# A minibinder against a Vulcanisaeta endonuclease III domain-containing protein

Target sequence: MGEEALANAIKPAGMHRVRARKIIELSRVILEKYGGDLTWIRDAPLEEARRALLELPGVGEKTADVILVNLGKPTFPVDTHITRISLRLGIARSRNYREIQRAWMNTLTPDPGRYLEVHLKLIQFGRDVCKARNPRCDVCGFKDVCNYYNNIKGRAGQ

Starting binder sequence: DEEEEEFFEEFMALLEKWDDAFEEVDDDKAFKKLIKKIIKDLKELIKENPGHPPFNTLLKLFEELFRELLDDIDDDDDQ

In silico complex, binder last:
């Protein structure tokens, strides 16, 4: 890897381009290795399936859980939006993936359909309301119980 | 069987086409536009696929992965 390629890979825009290439590579590997058929996951034990998916190029914990939950496994995918929301609300104390995942799974009915529904709704909420910058706390339905909002309100009252 | 082989080859050809397109894109607007095009093509393939569960599951997975990438790009642009 040349110096220019390395520099491009670590830029924010370059990270998105690397991610796009990894999605394509993942697609190619699934087609070549499994014939495009992931349905074996439905019958495999969850942790065995997760382990096999984590060995694929570019597949981390979140991507593995996205695949697993879409194939009927009761696991909750955590992304950057859900991480931010969980920390701001006070549901989680760290960015640890498993801590955040367990916090949501302990609250929700252990159902793959429910996990996927809440996952997608939280991402949309993080996109539209609990944004990374300039969150729209004024229209947020959680502001009365949100640690982040209460800390900002206390600061501003000083 | 024969339909499965045709889909496999068609999707492999699309992956190569998309990979080549990403290699030729050199600005952020064109990059984002390409991702939107890929998502649109995936939606079209889902509609045109004969409804075979393995193929539709795979296509929906990749549509979701590219949509998440697009969302992350949009979040960074807003910041």
């Amino acid at each position: 890897m040349g110096e220019e390629a390395l520099a491009n890979a670590i830029k924010p825009a370059g990270m998105h381009r690397v991610r796009a290439r990894k999605i394509i590579e993942l697609s190619r590997v699934i087609l070549e290795k499994y014939g495009g058929d992931l349905t074996w996951i439905r019958d495999a034990p969850l942790e065995e399936a997760r382990r096999a998916l984590l060995e694929l190029p570019g597949v981390g914990e979140k991507t593995a859980d996205v695949i697993l939950v879409n194939l009927g496994k009761p696991t909750f995918p955590v992304d950057t939006h859900i991480t931010r929301i969980s920390l701001r609300l006070g549901i989680a104390r760290s960015r640890n993936y498993r801590e955040i995942q367990r916090a949501w799974m302990n609250t929700l009915t252990p159902d793959p359909g429910r996990y996927l529904e809440v996952h997608l709704k939280l991402i949309q909420f993080g996109r539209d309301v609990c944004k990374a910058r300039n969150p729209r706390c004024d229209v947020c339905g959680f502001k009365d119980v949100c640690n982040y909002y209460n800390n900002i309100k206390g600061r501003a009252g000083q | 069987d024969e339909e499965e082989e045709e889909f496999f080859e068609e999707f492999m050809a699309l992956l190569e086409k998309w990979d080549d397109a990403f290699e030729e894109v050199d600005d952020d607007k064109a990059f984002k536009k390409l991702i939107k095009k890929i998502i649109k093509d995936l939606k079209e393939l889902i509609k045109e696929n004969p409804g075979h569960p393995p193929f539709n599951t795979l296509l929906k997975l990749f549509e979701e992965l590219f949509r998440e990438l697009l969302d992350d790009i949009d979040d960074d642009d807003d910041q």

All structures, and all judgments of whether an edit helped or harmed binding, were computed rather than measured.

## Phenylalanine 66 to histidine

According to the structural model, this edit decreased binding to the target. In the binder's third helix, both the old and new rings lay against target Ile23. The contact survived, but the more polar histidine was probably a poorer partner for an aliphatic side chain. The starting binder remained the working design.

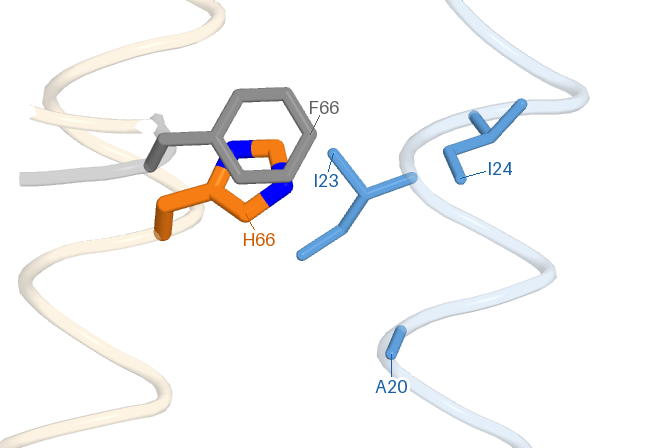
Phenylalanine 66 to histidine beside target Ala20, Ile23 and Ile24, with the old side chain gray, the new one orange and target residues blue. Only one of the repeated predictions is pictured each time, with dashes for its possible hydrogen bonds; the discussion ignores those that don't recur across predictions.

## Proline 54 to lysine

This edit left the candidate a stronger predicted binder. The proline, early in the third helix, had rested against target Asp37 and Thr39. Lysine gave up Thr39 but formed a salt bridge with Asp37, and this charge pairing plausibly explained the gain. The candidate became the working design.

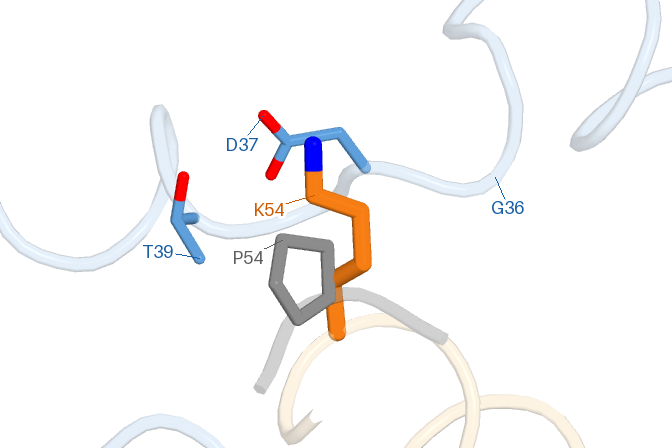
Proline 54 to lysine near target Gly36, Asp37 and Thr39.

## Glutamate 68 to glutamine, leucine 69 to aspartate, aspartate 75 to glutamine

The modelled complex bound far less tightly than that of the working design. Gln68 lost the glutamate's salt bridge to target Lys62. Asp69 paired with target Arg19 but surrendered the leucine's packing against His16, Arg19 and Ala20, while Gln75 hydrogen-bonded to target Arg84. The new polar contacts apparently could not repay the losses, and all three edits were dropped.

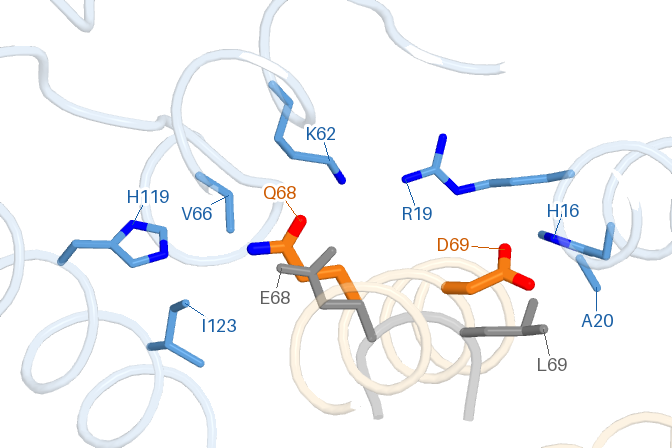
Leucine 69 to aspartate and glutamate 68 to glutamine, with target His16, Arg19, Lys62 and Val66 among the residues drawn.

## Valine 25 to alanine

In the model, this edit left binding essentially unaffected. This binder loop residue hydrogen-bonded to target Arg17 through its backbone, which alanine could do equally well. The working design kept valine.

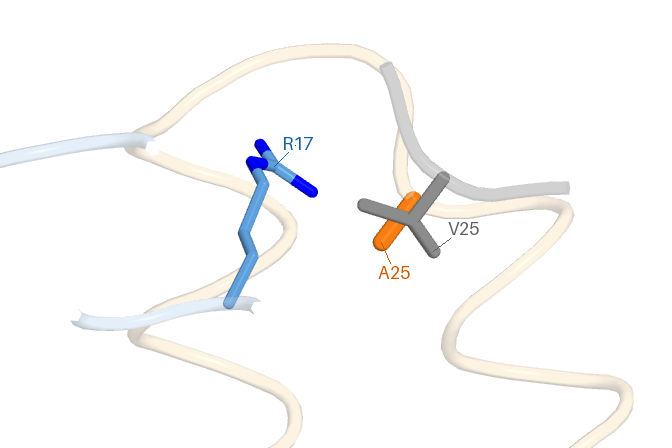
Valine 25 to alanine beside target Arg17.

## Phenylalanine 31 to isoleucine, threonine 57 to glutamate, aspartate 75 to glutamate

Together these edits made a stronger predicted binder. Ile31, in the second helix, kept contact with target His16 and Arg17 and exchanged Ala20 for Ala13. Glu57 still touched target Leu71, but added Leu38 and a salt bridge to Arg42. Glu75, one methylene longer than the aspartate, turned a marginal contact into a hydrogen bond with target His81 and a salt bridge with Arg84.

Longer acids reaching basic partners offered a likely explanation, though no edit was isolated and binder Asp28 lost its salt bridge to target Arg17. All three were carried forward.

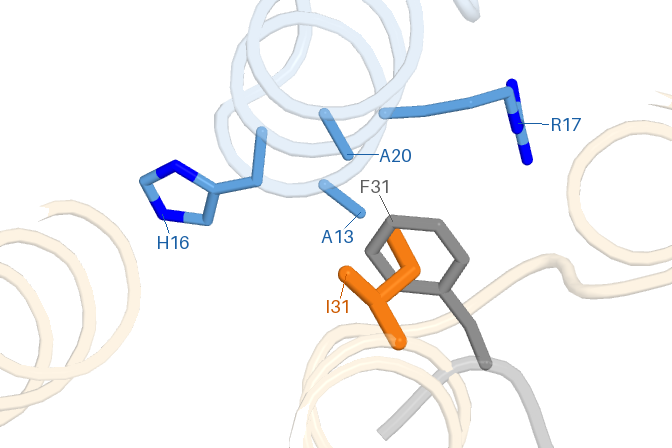
Phenylalanine 31 to isoleucine near target Ala13, His16, Arg17 and Ala20.

## Phenylalanine 11 to leucine, aspartate 27 to threonine, glutamate 64 to arginine, isoleucine 73 to valine

This variant was predicted to bind more tightly than the working design. Leu11 and Val73 preserved contacts with target Leu31 and His16, respectively, and Thr27 stayed peripheral. The clearest change came at binder position 64, where glutamate had only grazed the target and arginine settled against Val66 and Leu120. Its long aliphatic stem may have helped, although its share could not be separated. All four edits entered the working design.

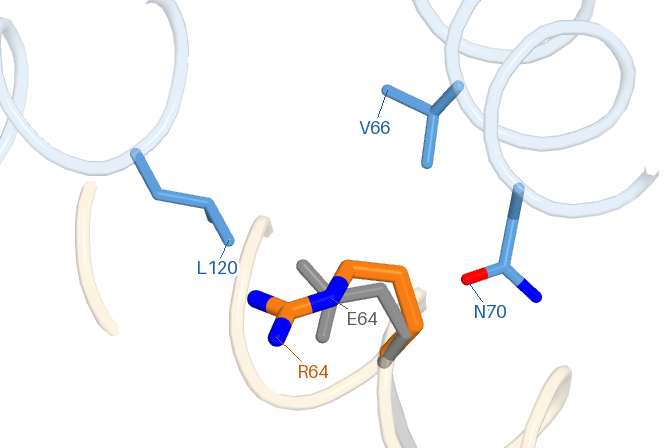
Glutamate 64 to arginine near target Val66, Asn70 and Leu120.

## Glutamate 16 to asparagine, valine 25 to alanine, leucine 58 to phenylalanine

According to the model, these edits left binding about the same. Asn16 gained a hydrogen bond to target Arg28, and Ala25 retained the backbone bond to Arg17. Phe58 still met target Ile30 and Leu31 but traded Gly36 and Leu38 for Ser27, suggesting room for more than one hydrophobic shape. None was kept.

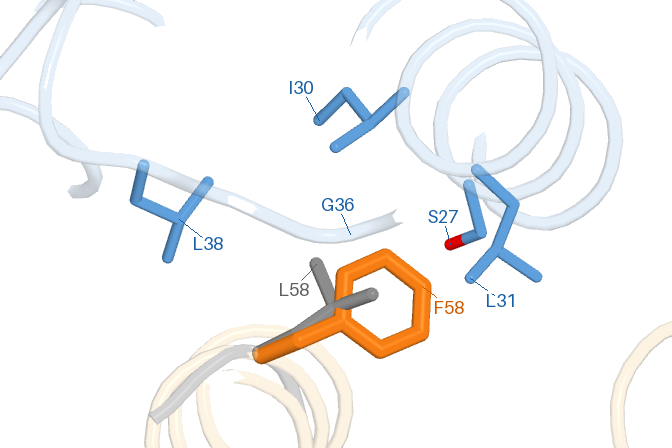
Leucine 58 to phenylalanine among target Ser27, Ile30, Leu31, Gly36 and Leu38.

## Aspartate 26 to glutamate

This edit left an equally good predicted binder. Either acid in this binder loop merely brushed target Ala13 and Arg17, so the extra length found no firm partner. Aspartate stayed.

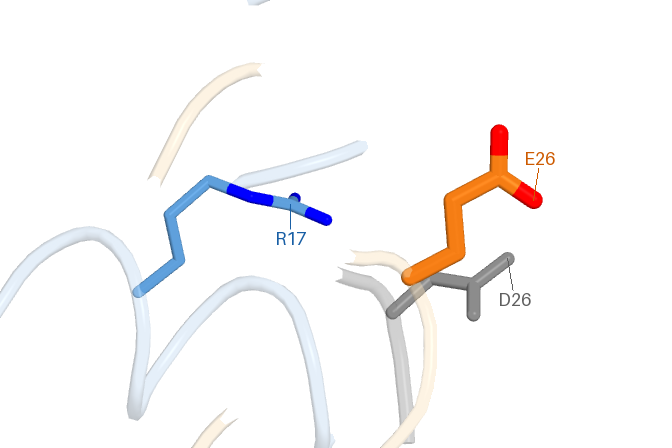
Aspartate 26 to glutamate near target Arg17.

## Phenylalanine 22 to histidine, aspartate 28 to glutamate, leucine 61 to lysine, valine 73 to glutamine

The candidate was predicted to bind far less tightly than the working design, and it could not be placed reliably on the target. Previously, Phe22 had covered target Ala20, Arg21 and Ile24, Asp28 had touched Ala13, Leu61 had met Leu38, Ile67 and Asn70, and Val73 had rested on His16. Making three hydrophobic contact residues polar or charged was a plausible cause, but the new contacts were unknown. The edits were discarded.

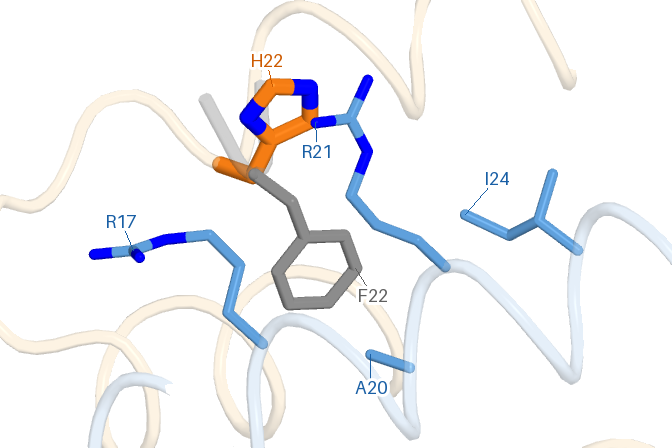
Phenylalanine 22 to histidine, with the variant laid onto the earlier design's pose beside target Arg17, Ala20, Arg21 and Ile24.

## Phenylalanine 8 to aspartate, leucine 11 to phenylalanine, lysine 54 to tyrosine, leucine 61 to tyrosine

In the model, these edits greatly decreased binding, and no trustworthy arrangement emerged. Asp8 put a charge where a ring had covered target Leu31, while Phe11 restored the starting residue. Tyr54 replaced a lysine that by then hydrogen-bonded to the backbone of target Gly35, and Tyr61 may have been too bulky for the site by Leu38 and Ile67. These explanations remained conjectural, and the working design stood.

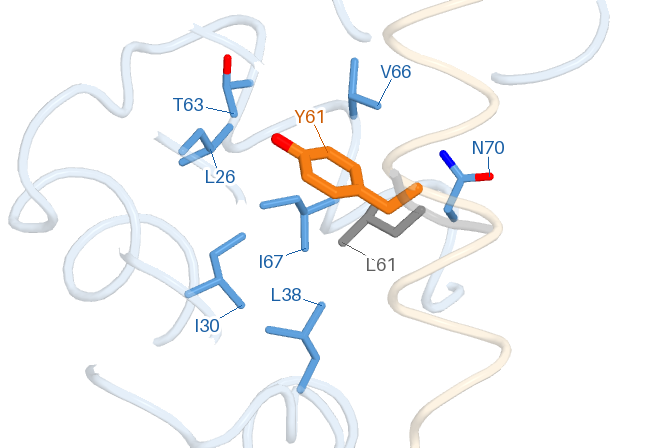
Leucine 61 to tyrosine, with target Leu38, Ile67 and Asn70 among the residues drawn.

## Leucine 11 to phenylalanine, valine 73 to leucine, aspartate 74 to serine, glutamine 79 to methionine

These edits left a binder of similar predicted strength. Phe11 and Leu73 maintained the packing on target Leu31 and His16. Ser74 lost a salt bridge to target Arg127, and Met79 lost a backbone hydrogen bond to Arg133. Those bonds near the binder's end seemed dispensable, or were offset by new contacts such as binder Asp28 with target His16. Nothing was carried forward.

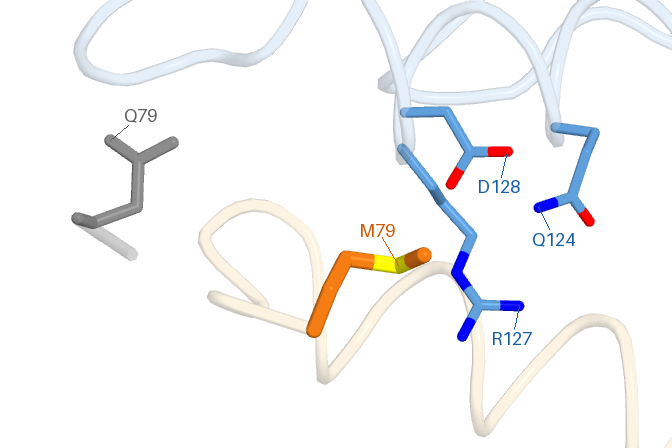
Glutamine 79 to methionine, with the old binder laid onto the new pose near target Gln124, Arg127 and Asp128.

## Lysine 54 to arginine, glutamate 68 to isoleucine, valine 73 to leucine

The modelled complex bound far less tightly than that of the working design. Arg54 and Leu73 reproduced their predecessors' contacts, and Leu73 had already appeared without evident harm. Suspicion therefore fell on Ile68, which still touched target Val66 but lost the salt bridge to Lys62 and the hydrogen bond to His119. Binder Arg64 also left target Val66 and Leu120. The candidate was set aside.

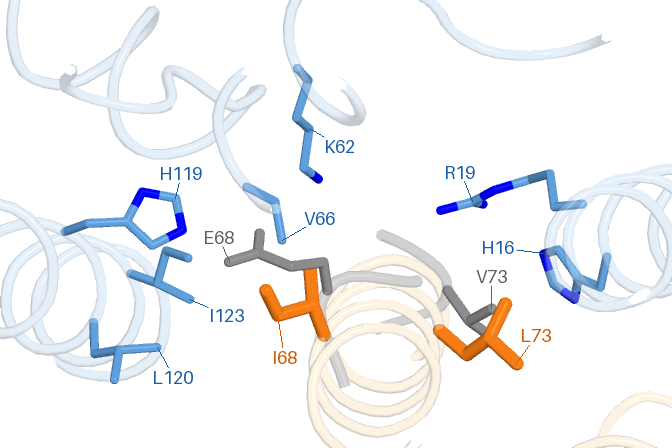
Glutamate 68 to isoleucine and valine 73 to leucine, with target His16, Lys62, Val66 and His119 among the residues drawn.

## Isoleucine 31 to valine, glutamate 68 to leucine, glutamine 79 to asparagine

According to the model, these edits sharply decreased binding. The smaller Val31 reached only target His16, and Asn79 lost the backbone bond to Arg133. Leu68 lay against target Lys62 and Val66 but could neither pair with the lysine's charge nor hydrogen-bond to His119. Removing the glutamate ended its closeness to the like-charged target Asp79, yet that apparently did not compensate. None was adopted.

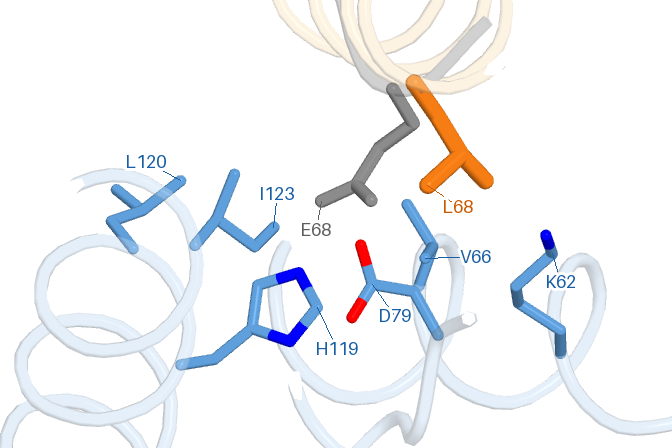
Glutamate 68 to leucine, with target Lys62, Val66, Asp79 and His119 among the residues drawn.

## Phenylalanine 55 to tyrosine, phenylalanine 62 to isoleucine, glutamine 79 to glutamate

The candidate remained about as good a predicted binder. Tyr55 and Ile62 preserved the third helix's contacts with target Leu31 and Ser27, respectively. Glu79 made no lasting contact, again suggesting that the last residue mattered little. The working design was unchanged.

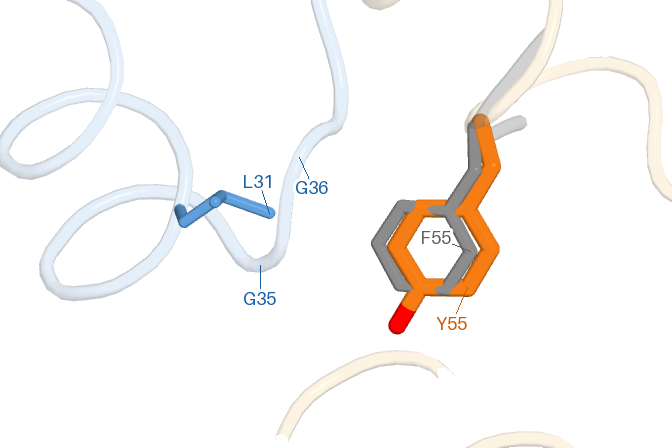
Phenylalanine 55 to tyrosine near target Leu31, Gly35 and Gly36.

## Threonine 27 to serine, aspartate 28 to glycine, glutamate 75 to tyrosine

This variant was expected to bind about as tightly as the working design. Ser27 and Gly28 loosened already modest contacts with target Ala13. Tyr75 exchanged the glutamate's bonds to target His81 and Arg84 for packing against His81 and Ala132, so an aromatic ring could apparently stand in for the acid. The edits were not retained.

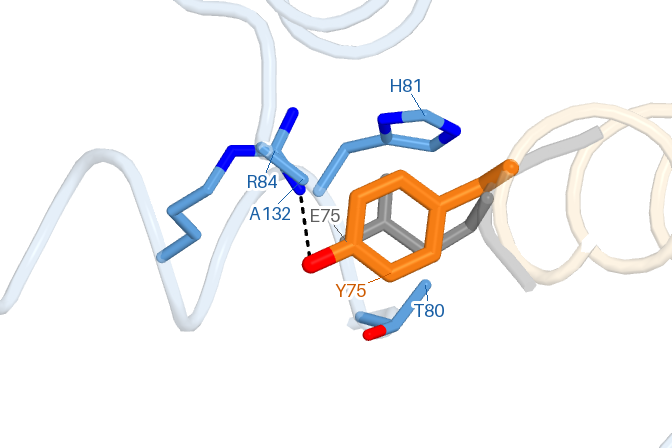
Glutamate 75 to tyrosine near target Thr80, His81, Arg84 and Ala132.

## Methionine 12 to lysine, glutamate 68 to glutamine, valine 73 to proline, aspartate 78 to tyrosine

In the model, these edits decreased binding. Lys12 kept target Leu31 and Glu32 but lost Arg28. Gln68, though similar in size to glutamate, made neither the Lys62 salt bridge nor the His119 hydrogen bond. Pro73 withdrew from target His16 and may have strained the helix, while Tyr78 lost a backbone bond to Arg133. No single cause could be isolated, and the edits were dropped.

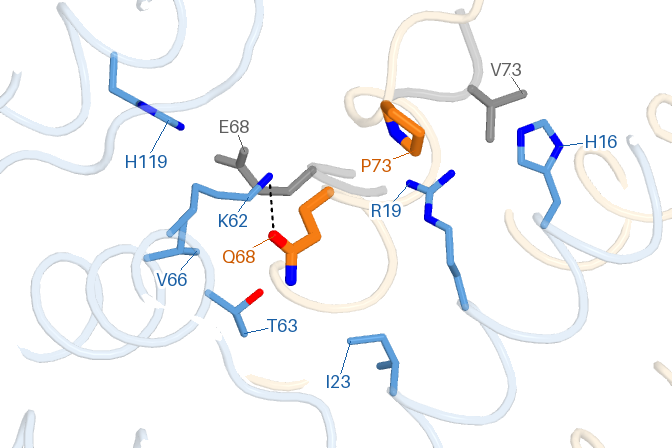
Glutamate 68 to glutamine and valine 73 to proline, with target His16, Arg19, Lys62 and His119 among the residues drawn.

## The resulting design

The best design was the sixth candidate, which combined Leu11, Thr27, Ile31, Lys54, Glu57, Arg64, Val73 and Glu75. Its interface was modelled with confidence, and its predicted binding was far stronger than that of the starting binder.

Final binder sequence: DEEEEEFFEELMALLEKWDDAFEEVDTDKAIKKLIKKIIKDLKELIKENPGHPKFNELLKLFERLFRELLDDVDEDDDQ

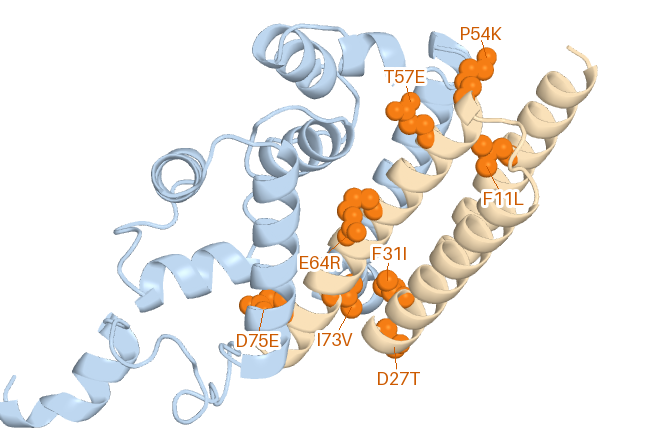
The final complex, with the target pale blue, the binder pale orange and side chains that differ from the start as orange spheres.

## What the target wanted from a binder

The predictions favored a hydrophobic center. Binder positions 8, 11, 12, 55 and 58 gathered around target Leu31, Phe22 covered Ala20 and Ile24, Leu61 met Leu38 and Ile67, and Leu65, Phe66 and Leu69 lay on Ile23. Similar side chains were tolerated at 11, 55, 58, 62 and 73.

Around that center, the predictions favored complementary charges: lysine at binder position 54 near target Asp37, glutamate at 57 facing Arg42, and glutamate at 68 beside Lys62 and His119. Every candidate lacking Glu68 fared worse, although each carried other edits. Long side chains at 64 and 75 accompanied gains, whereas positions 25, 26 and 79 appeared permissive.

The changes to avoid were removing the acid at 68 and placing more polar residues on the hydrophobic face. The latter was shown singly at 66, and suggested by combined edits at 8, 22, 61 and 69.